# Nanobody edits at the surface of an Actinomycetes HIT domain-containing protein

Target, a HIT domain-containing protein from Actinomycetes (possibly a single domain): MSAACTFCRIVAGDAPAQVMARWQDAIAIVPLSPVTEGHVLVIPTVHVVDATEDPRVAGVVMQCAAEYAASVGGALNLITSKGREATQTVFHLHIHVVPRAAADGLPLPWTPQQEQRTA

Starting nanobody (VHH): QVQLVESGGGLVQAGGSLRLSCAASGFTIRGQSAYWYRQAPGKEREWVAAIIGPGDRIRYADSVKGRFTISRDNAKNTVYLQMNSLKPEDTAVYYCNVLKRVSRGISLAYWGQGTQVTVSA

In silico complex, binder last:
Amino acid sequence: MSAACTFCRIVAGDAPAQVMARWQDAIAIVPLSPVTEGHVLVIPTVHVVDATEDPRVAGVVMQCAAEYAASVGGALNLITSKGREATQTVFHLHIHVVPRAAADGLPLPWTPQQEQRTA
Amino acid sequence: QVQLVESGGGLVQAGGSLRLSCAASGFTIRGQSAYWYRQAPGKEREWVAAIIGPGDRIRYADSVKGRFTISRDNAKNTVYLQMNSLKPEDTAVYYCNVLKRVSRGISLAYWGQGTQVTVSA
């Protein structure tokens, strides 16, 4: 556990978070700036920087994220990012569960290309 | 039918005390993590206190340390928040959140309806 990592502190109960679910190996919390109602981060209790540091941990946390997503239902994206160019700002693996609705205005990487092709 | 019902809110003068209760039905709270949050009008919901299970580690927000005490009574299936030395800035709707085990390996958050606490100057 890294004392400097905010997510490690949240996992340990040493920093505040709005907790939405818990597993033995993961926790689901509300992010500080949610992009939509129901947006959560699923975070492994083990500190790894991103999905590529230890694929076994990535697999476990994705399973937890899928279980959470199934429990809430509806359309959604499961997104994890590696590196600053992919917008990662906290270097502790986390999976965004982002609920989606028609015309919600949330773009994906391919949204501009799809809009260009239909224009 | 899972329910959490908060009670014990009300109007109190600054310096006073209130004890909030969060009674659970439809599941046992023993060993479960429990949280108190509060939300003042026009503000984001903020965390106040936690009992984090198993092991029942207790944590408080800096703004309430030394004044508030969270506890759990397993026999009454109830979580409490004892609030002493109340200040006007403690005015908010207080919400109880308890994690309920819903299958092997996952606990999901359940919320009460909230109870209003108003602290007059």

The target site comprises a loop including G13 and P16–V19, the strand M20–W23 followed by Q24, and a helix bearing E67, Y68 and S71. The nanobody's CDR3 runs along the strand and reaches the helix, while CDR1, CDR2 and framework residues meet the loop. Numbering is sequential along each chain, not by an antibody scheme. All structures are computer models, and effects on binding are predicted from them rather than measured.

## G105N and I106Y

In CDR3, G105 grazes target R22–Q24, and I106 rests against target W23. The G105N/I106Y mutant is a better predicted binder, and both edits are carried forward. N105 remains peripheral, whereas Y106 keeps W23, reaches target E67 and hydrogen-bonds to target S71. Its ring and hydroxyl probably help by bridging strand and helix, although neither edit is tested alone.

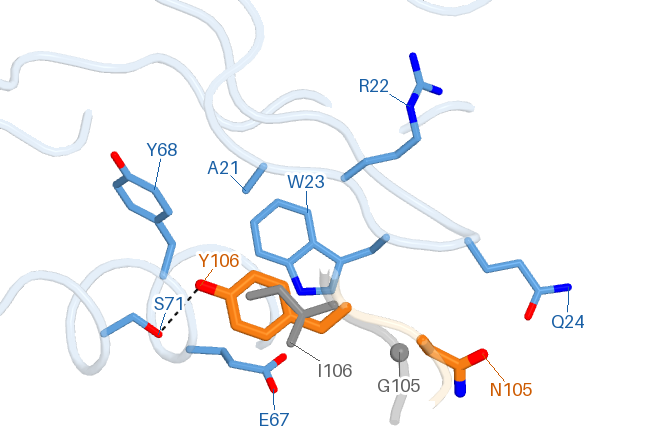
I106Y and G105N near target W23, E67 and S71, with old side chains gray, new ones orange and target residues blue. Throughout, dashed lines are the polar contacts of just the one model drawn; the text goes by what most predictions agree on, which may be fewer bonds.

## L99I, Y106L and L108K

These edits replace L99 on target V19, the bridging Y106, and L108 on target Y68. Predicted binding is much weaker, and no reliable complex emerges. Losing the tyrosine or placing a charge at a hydrophobic contact could be responsible.

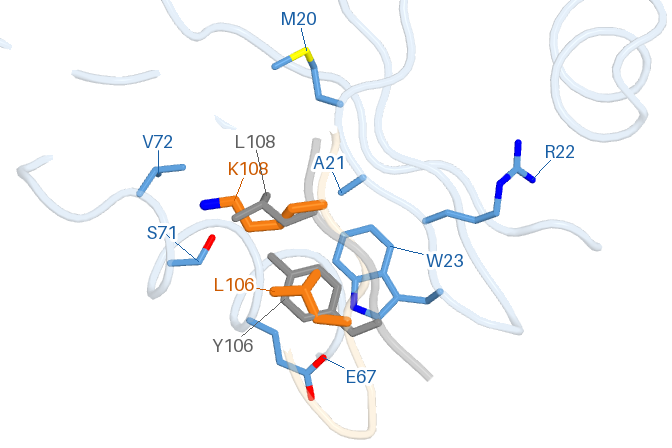
Y106L and L108K beside target M20–W23, E67 and S71.

## N97V and Y106H

N97V changes a CDR3 residue hydrogen-bonded to the target V19 backbone, and Y106H changes the ring against target W23. The mutant underperforms badly in silico and cannot be placed with confidence. Valine has no hydrogen-bonding side chain, and histidine may fall short of target S71.

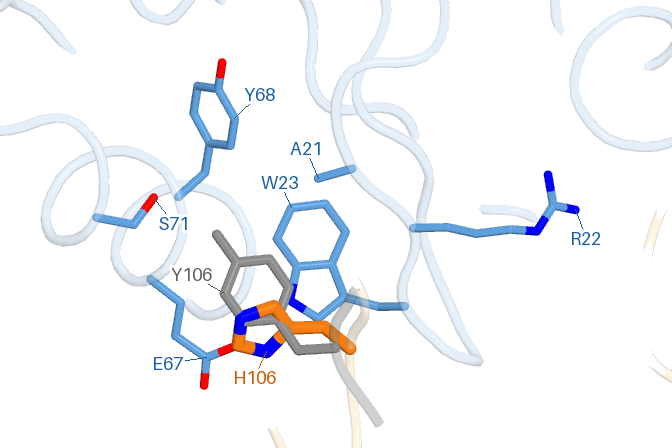
Y106H with target W23, E67 and S71.

## S33D, Y35R and S103T

In CDR1, S33 has no stable contact and Y35 lies against target V19; in CDR3, S103 brushes target E67. With S33D, Y35R and S103T, the mutant is superior by the score and becomes the best design so far. D33 forms a salt bridge with target R22, which binder L99 also contacts. R35 still covers V19, and T103 stays marginal. The new charge pair plausibly outweighs any repulsion between R35 and nearby R22.

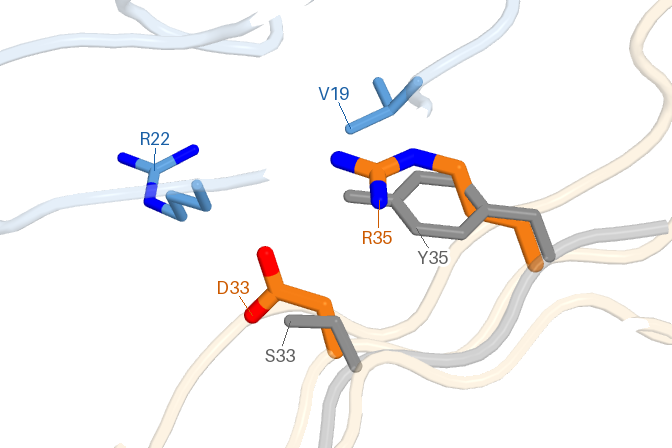
Y35R and S33D with target V19 and R22.

## R35S and N105I

R35S shortens the side chain on target V19, and N105I alters a residue whose backbone now pairs with that of target Q24. This is a far poorer predicted binder, with an uncertain binding mode. Serine may be too small to cover V19 as tyrosine and arginine do.

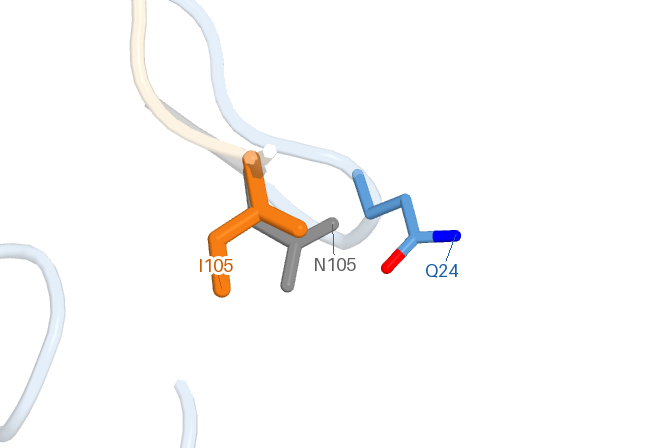
N105I beside target Q24.

## R57N and N97Y

The edited residues, R57 in CDR2 and N97, hydrogen-bond to the target backbone at A12 and V19, respectively. Predicted binding weakens sharply. N57 has no lasting contact, and Y97 only skims V19. The binder also loses the D33 salt bridge, R35 packing and the bond from Y37 to target A17, suggesting that the bulky tyrosine displaces its neighbours.

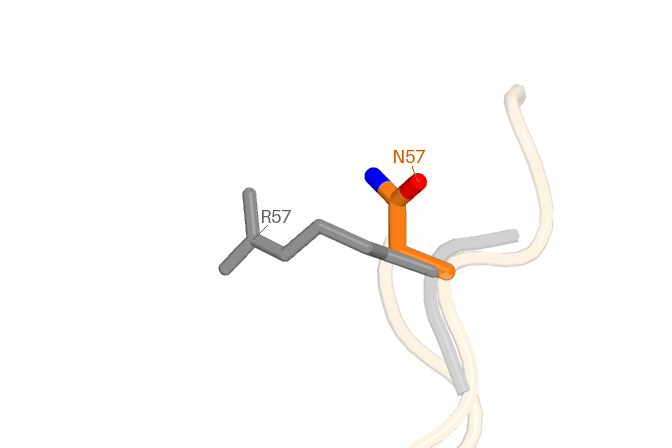
R57N, with the previous binder superposed on the mutant's pose.

## R35S, S107K and A109D

R35 contacts target V19, while S107 and A109 pair with the backbones of target R22 and M20, and A109 also nestles against M20. The R35S/S107K/A109D mutant is far inferior by the score and has no dependable pose. Aspartate beside nonpolar M20 may disrupt the strand pairing, though R35S could also contribute.

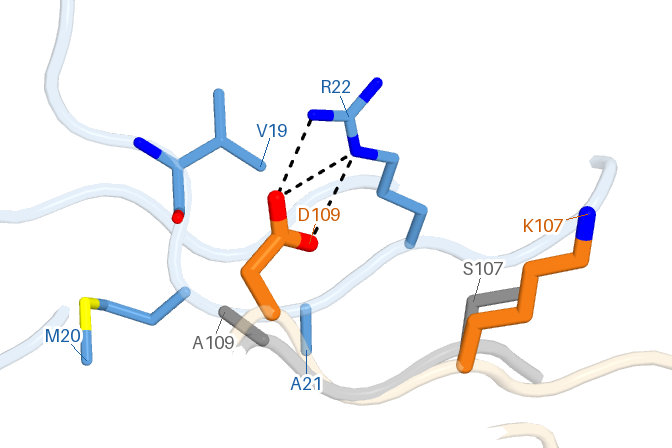
A109D and S107K along target V19–R22.

## R59G, T103V and L108G

Before these edits, R59 touches target G13 and forms a salt bridge with D14, T103 grazes target E67, and L108 meets target Y68. The mutant strongly underperforms in silico, leaving its placement unresolved. The glycines remove contacting side chains and may make the backbone too flexible.

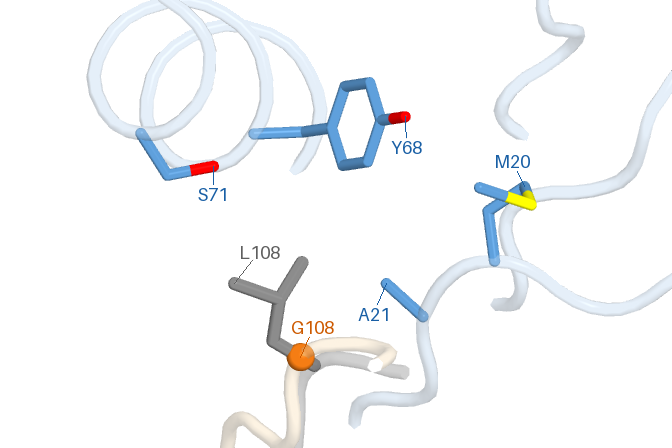
L108G with target M20, A21, Y68 and S71.

## L108S and A109M

L108S and A109M alter the neighbours that sit against target Y68 and M20. Computed binding is much weaker, and no convincing arrangement is found. Serine gives up hydrophobic surface, while methionine may not fit where alanine does.

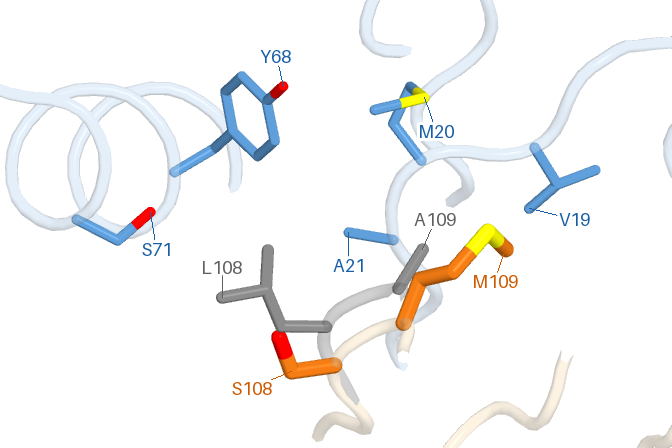
A109M and L108S near target M20 and Y68.

## L99I, N105D and Y106K

These edits affect L99 on target V19 and R22, N105 alongside target Q24, and Y106 between strand and helix. The result is a much poorer predicted binder whose contacts cannot be assigned. Lysine could in principle pair with target E67, but probably cannot replace the ring's packing.

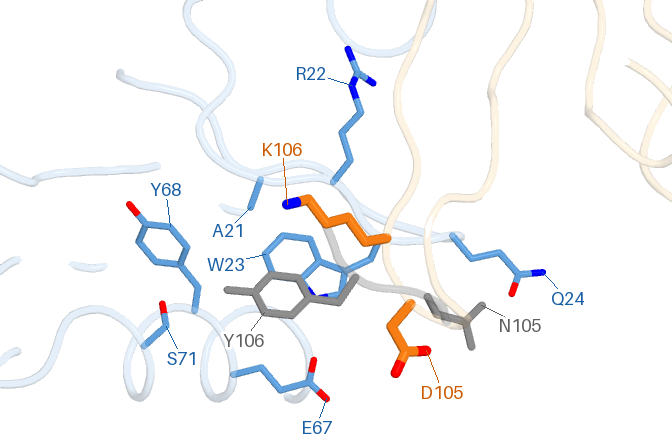
Y106K and N105D near target W23, Q24, E67 and S71.

## R35K and L99A

R35 and L99 both lie on target V19, and L99 also meets R22. Together, R35K and L99A make the design markedly inferior by the score. Neither new residue holds a contact, the D33 salt bridge disappears, and binder Y37 loses target A17 and Q18. Binder E44 and W111 gain contacts with target P16 and V19, respectively, suggesting that the interface shifts despite the conserved charge.

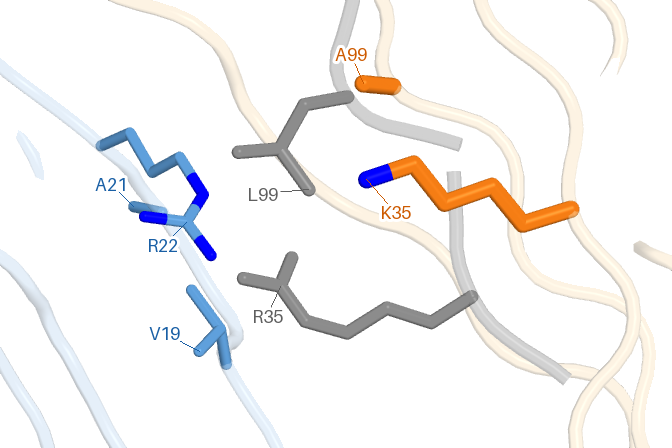
L99A and R35K with target V19, A21 and R22.

## D33I and N105G

D33I removes the charged partner of target R22, and N105G restores glycine beside target Q24. Predicted binding falls steeply, and the pose is uncertain. Because the starting design tolerates G105, the likelier cause is D33I, which may leave binder R35 facing R22 without a compensating charge.

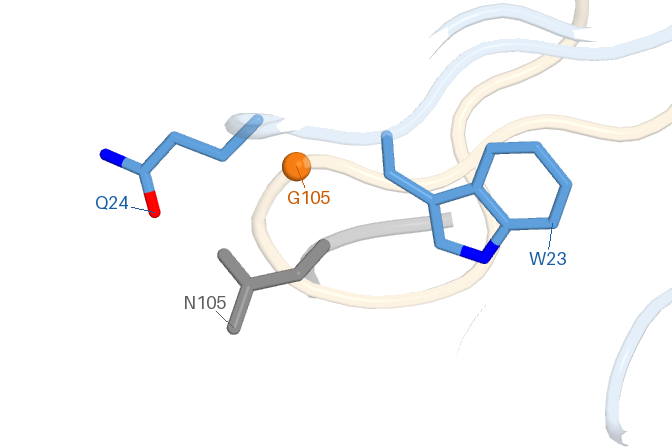
N105G near target W23 and Q24, with the mutant superposed on the earlier design's pose.

## Q32R and V102I

Neither Q32 in CDR1 nor V102 in CDR3 consistently touches the target. The Q32R/V102I mutant outperforms the best design so far in silico, and both edits are kept. The new residues also lack stable contacts, and binder R57 loses its bond to target A12, so the contacts do not explain the gain.

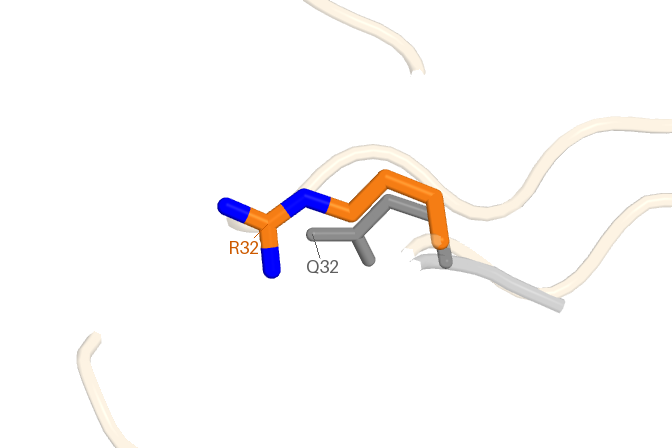
Q32R in the nanobody.

## T28S and R30S

T28S and R30S shorten CDR1 residues with no persistent target contact. Predicted binding is essentially unchanged, and the edits are not retained. Neither serine engages the target, which probably explains the tolerance.

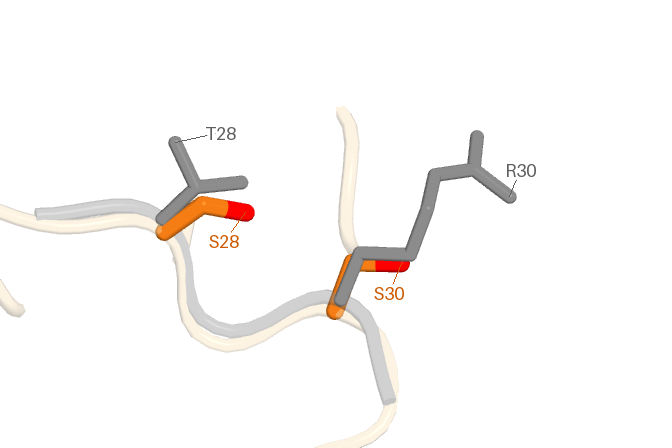
T28S and R30S in the nanobody.

## I29V and R30S

This mutant pairs R30S with I29V, at another CDR1 position outside the interface. It is comparable by the score and is not carried forward. Both positions stay disengaged, and binder W111 loses its contact with target Q18 at no evident cost.

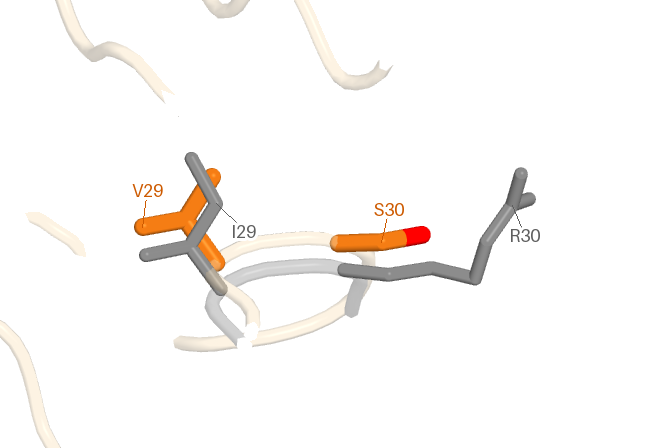
I29V and R30S in the nanobody.

## L99D, T103D and Y106F

Before these edits, L99 covers target V19, T103 brushes target E67, and Y106 lies against target W23, E67 and S71, hydrogen-bonding to the last. The mutant underperforms greatly in silico. F106 keeps the packing without the hydrogen bond, D99 leaves V19 and only grazes target R22, and D103 brings negative charge near E67. Any of these changes could contribute.

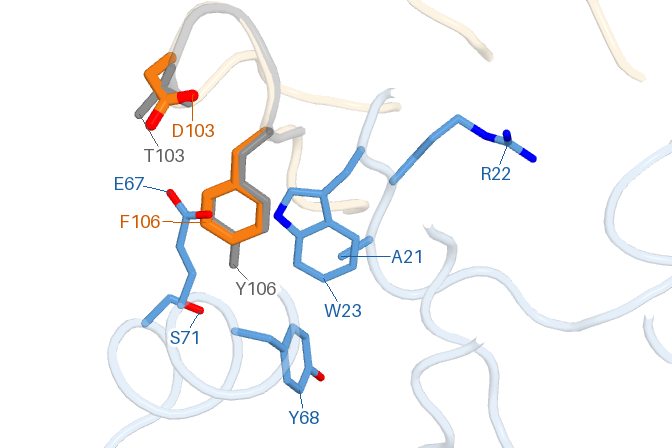
Y106F and T103D near target W23, E67 and S71.

## R30S and I52L

R30S recurs with I52L, at a CDR2 position now in slight contact with target R22. Computed binding stays about level, and neither edit is adopted. S30 has no stable partner and L52 merely skims target G13, consistent with peripheral roles.

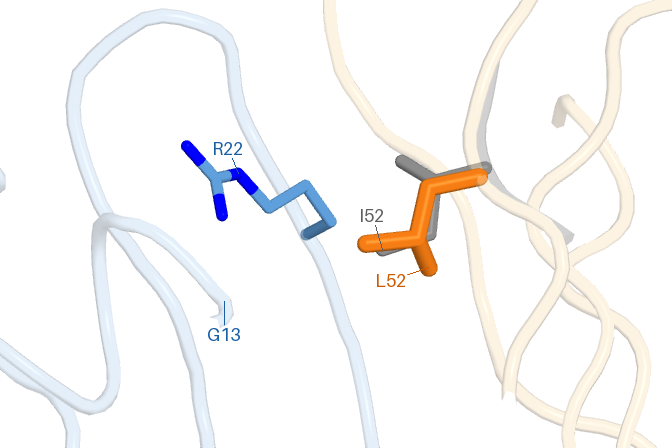
I52L with target G13 and R22.

## L99I and L108I

The leucines on target V19 and Y68 both become isoleucine. This mutant is a far poorer predicted binder and yields no trustworthy complex. Size and hydrophobicity hardly change, so branching next to the backbone probably spoils the fit at one or both positions.

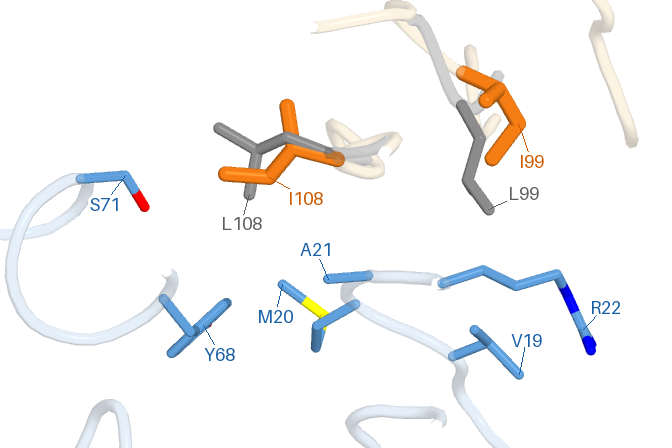
L108I and L99I near target V19–R22 and Y68.

## R59T and Y106T

Threonine replaces both R59, now only brushing target G13, and the bridging Y106. Predicted binding is far weaker, with no well-defined pose. Since R59 is marginal here, loss of the tyrosine is the more plausible cause.

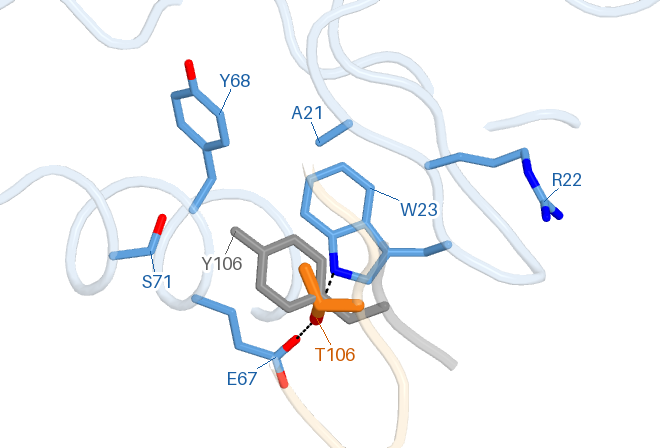
Y106T with target W23, E67 and S71.

## Final design and target preferences

The best design overall: QVQLVESGGGLVQAGGSLRLSCAASGFTIRGRDARWYRQAPGKEREWVAAIIGPGDRIRYADSVKGRFTISRDNAKNTVYLQMNSLKPEDTAVYYCNVLKRITRNYSLAYWGQGTQVTVSA

It carries Q32R, S33D, Y35R, V102I, S103T, G105N and I106Y. Its predicted binding is much stronger than that of the starting design, and its interface is modelled with confidence.

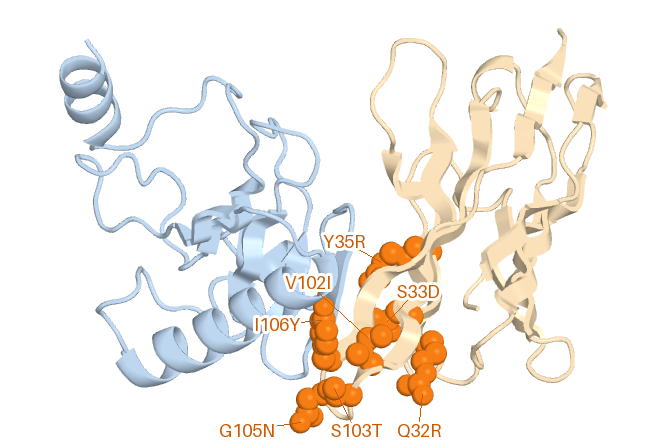
The final complex, with the target pale blue, the binder pale orange and side chains that differ from the start as orange spheres.

The predictions favor a CDR3 that pairs with the target strand through the backbones of S107 and a small, nonpolar A109. Beside these, they favor tyrosine at binder position 106, spanning target W23, E67 and S71, and leucine at 108 against target Y68. Around target V19, they favor L99, a large side chain such as arginine at 35, and hydrogen bonds from N97 and Y37 to the exposed target backbone. An acidic residue at 33 complements target R22, while the unedited framework residues W47 and W111 cover target P16, Q18 and M20.

Binder positions 28–30 and 52 tolerate the edits tried. The predictions disfavor mutants that shrink, charge or rebranch the contacting leucines, replace N97 or Y106, remove the acid at 33, or put bulk or charge at 109. Because every mutant combines edits, these preferences for individual positions remain inferences.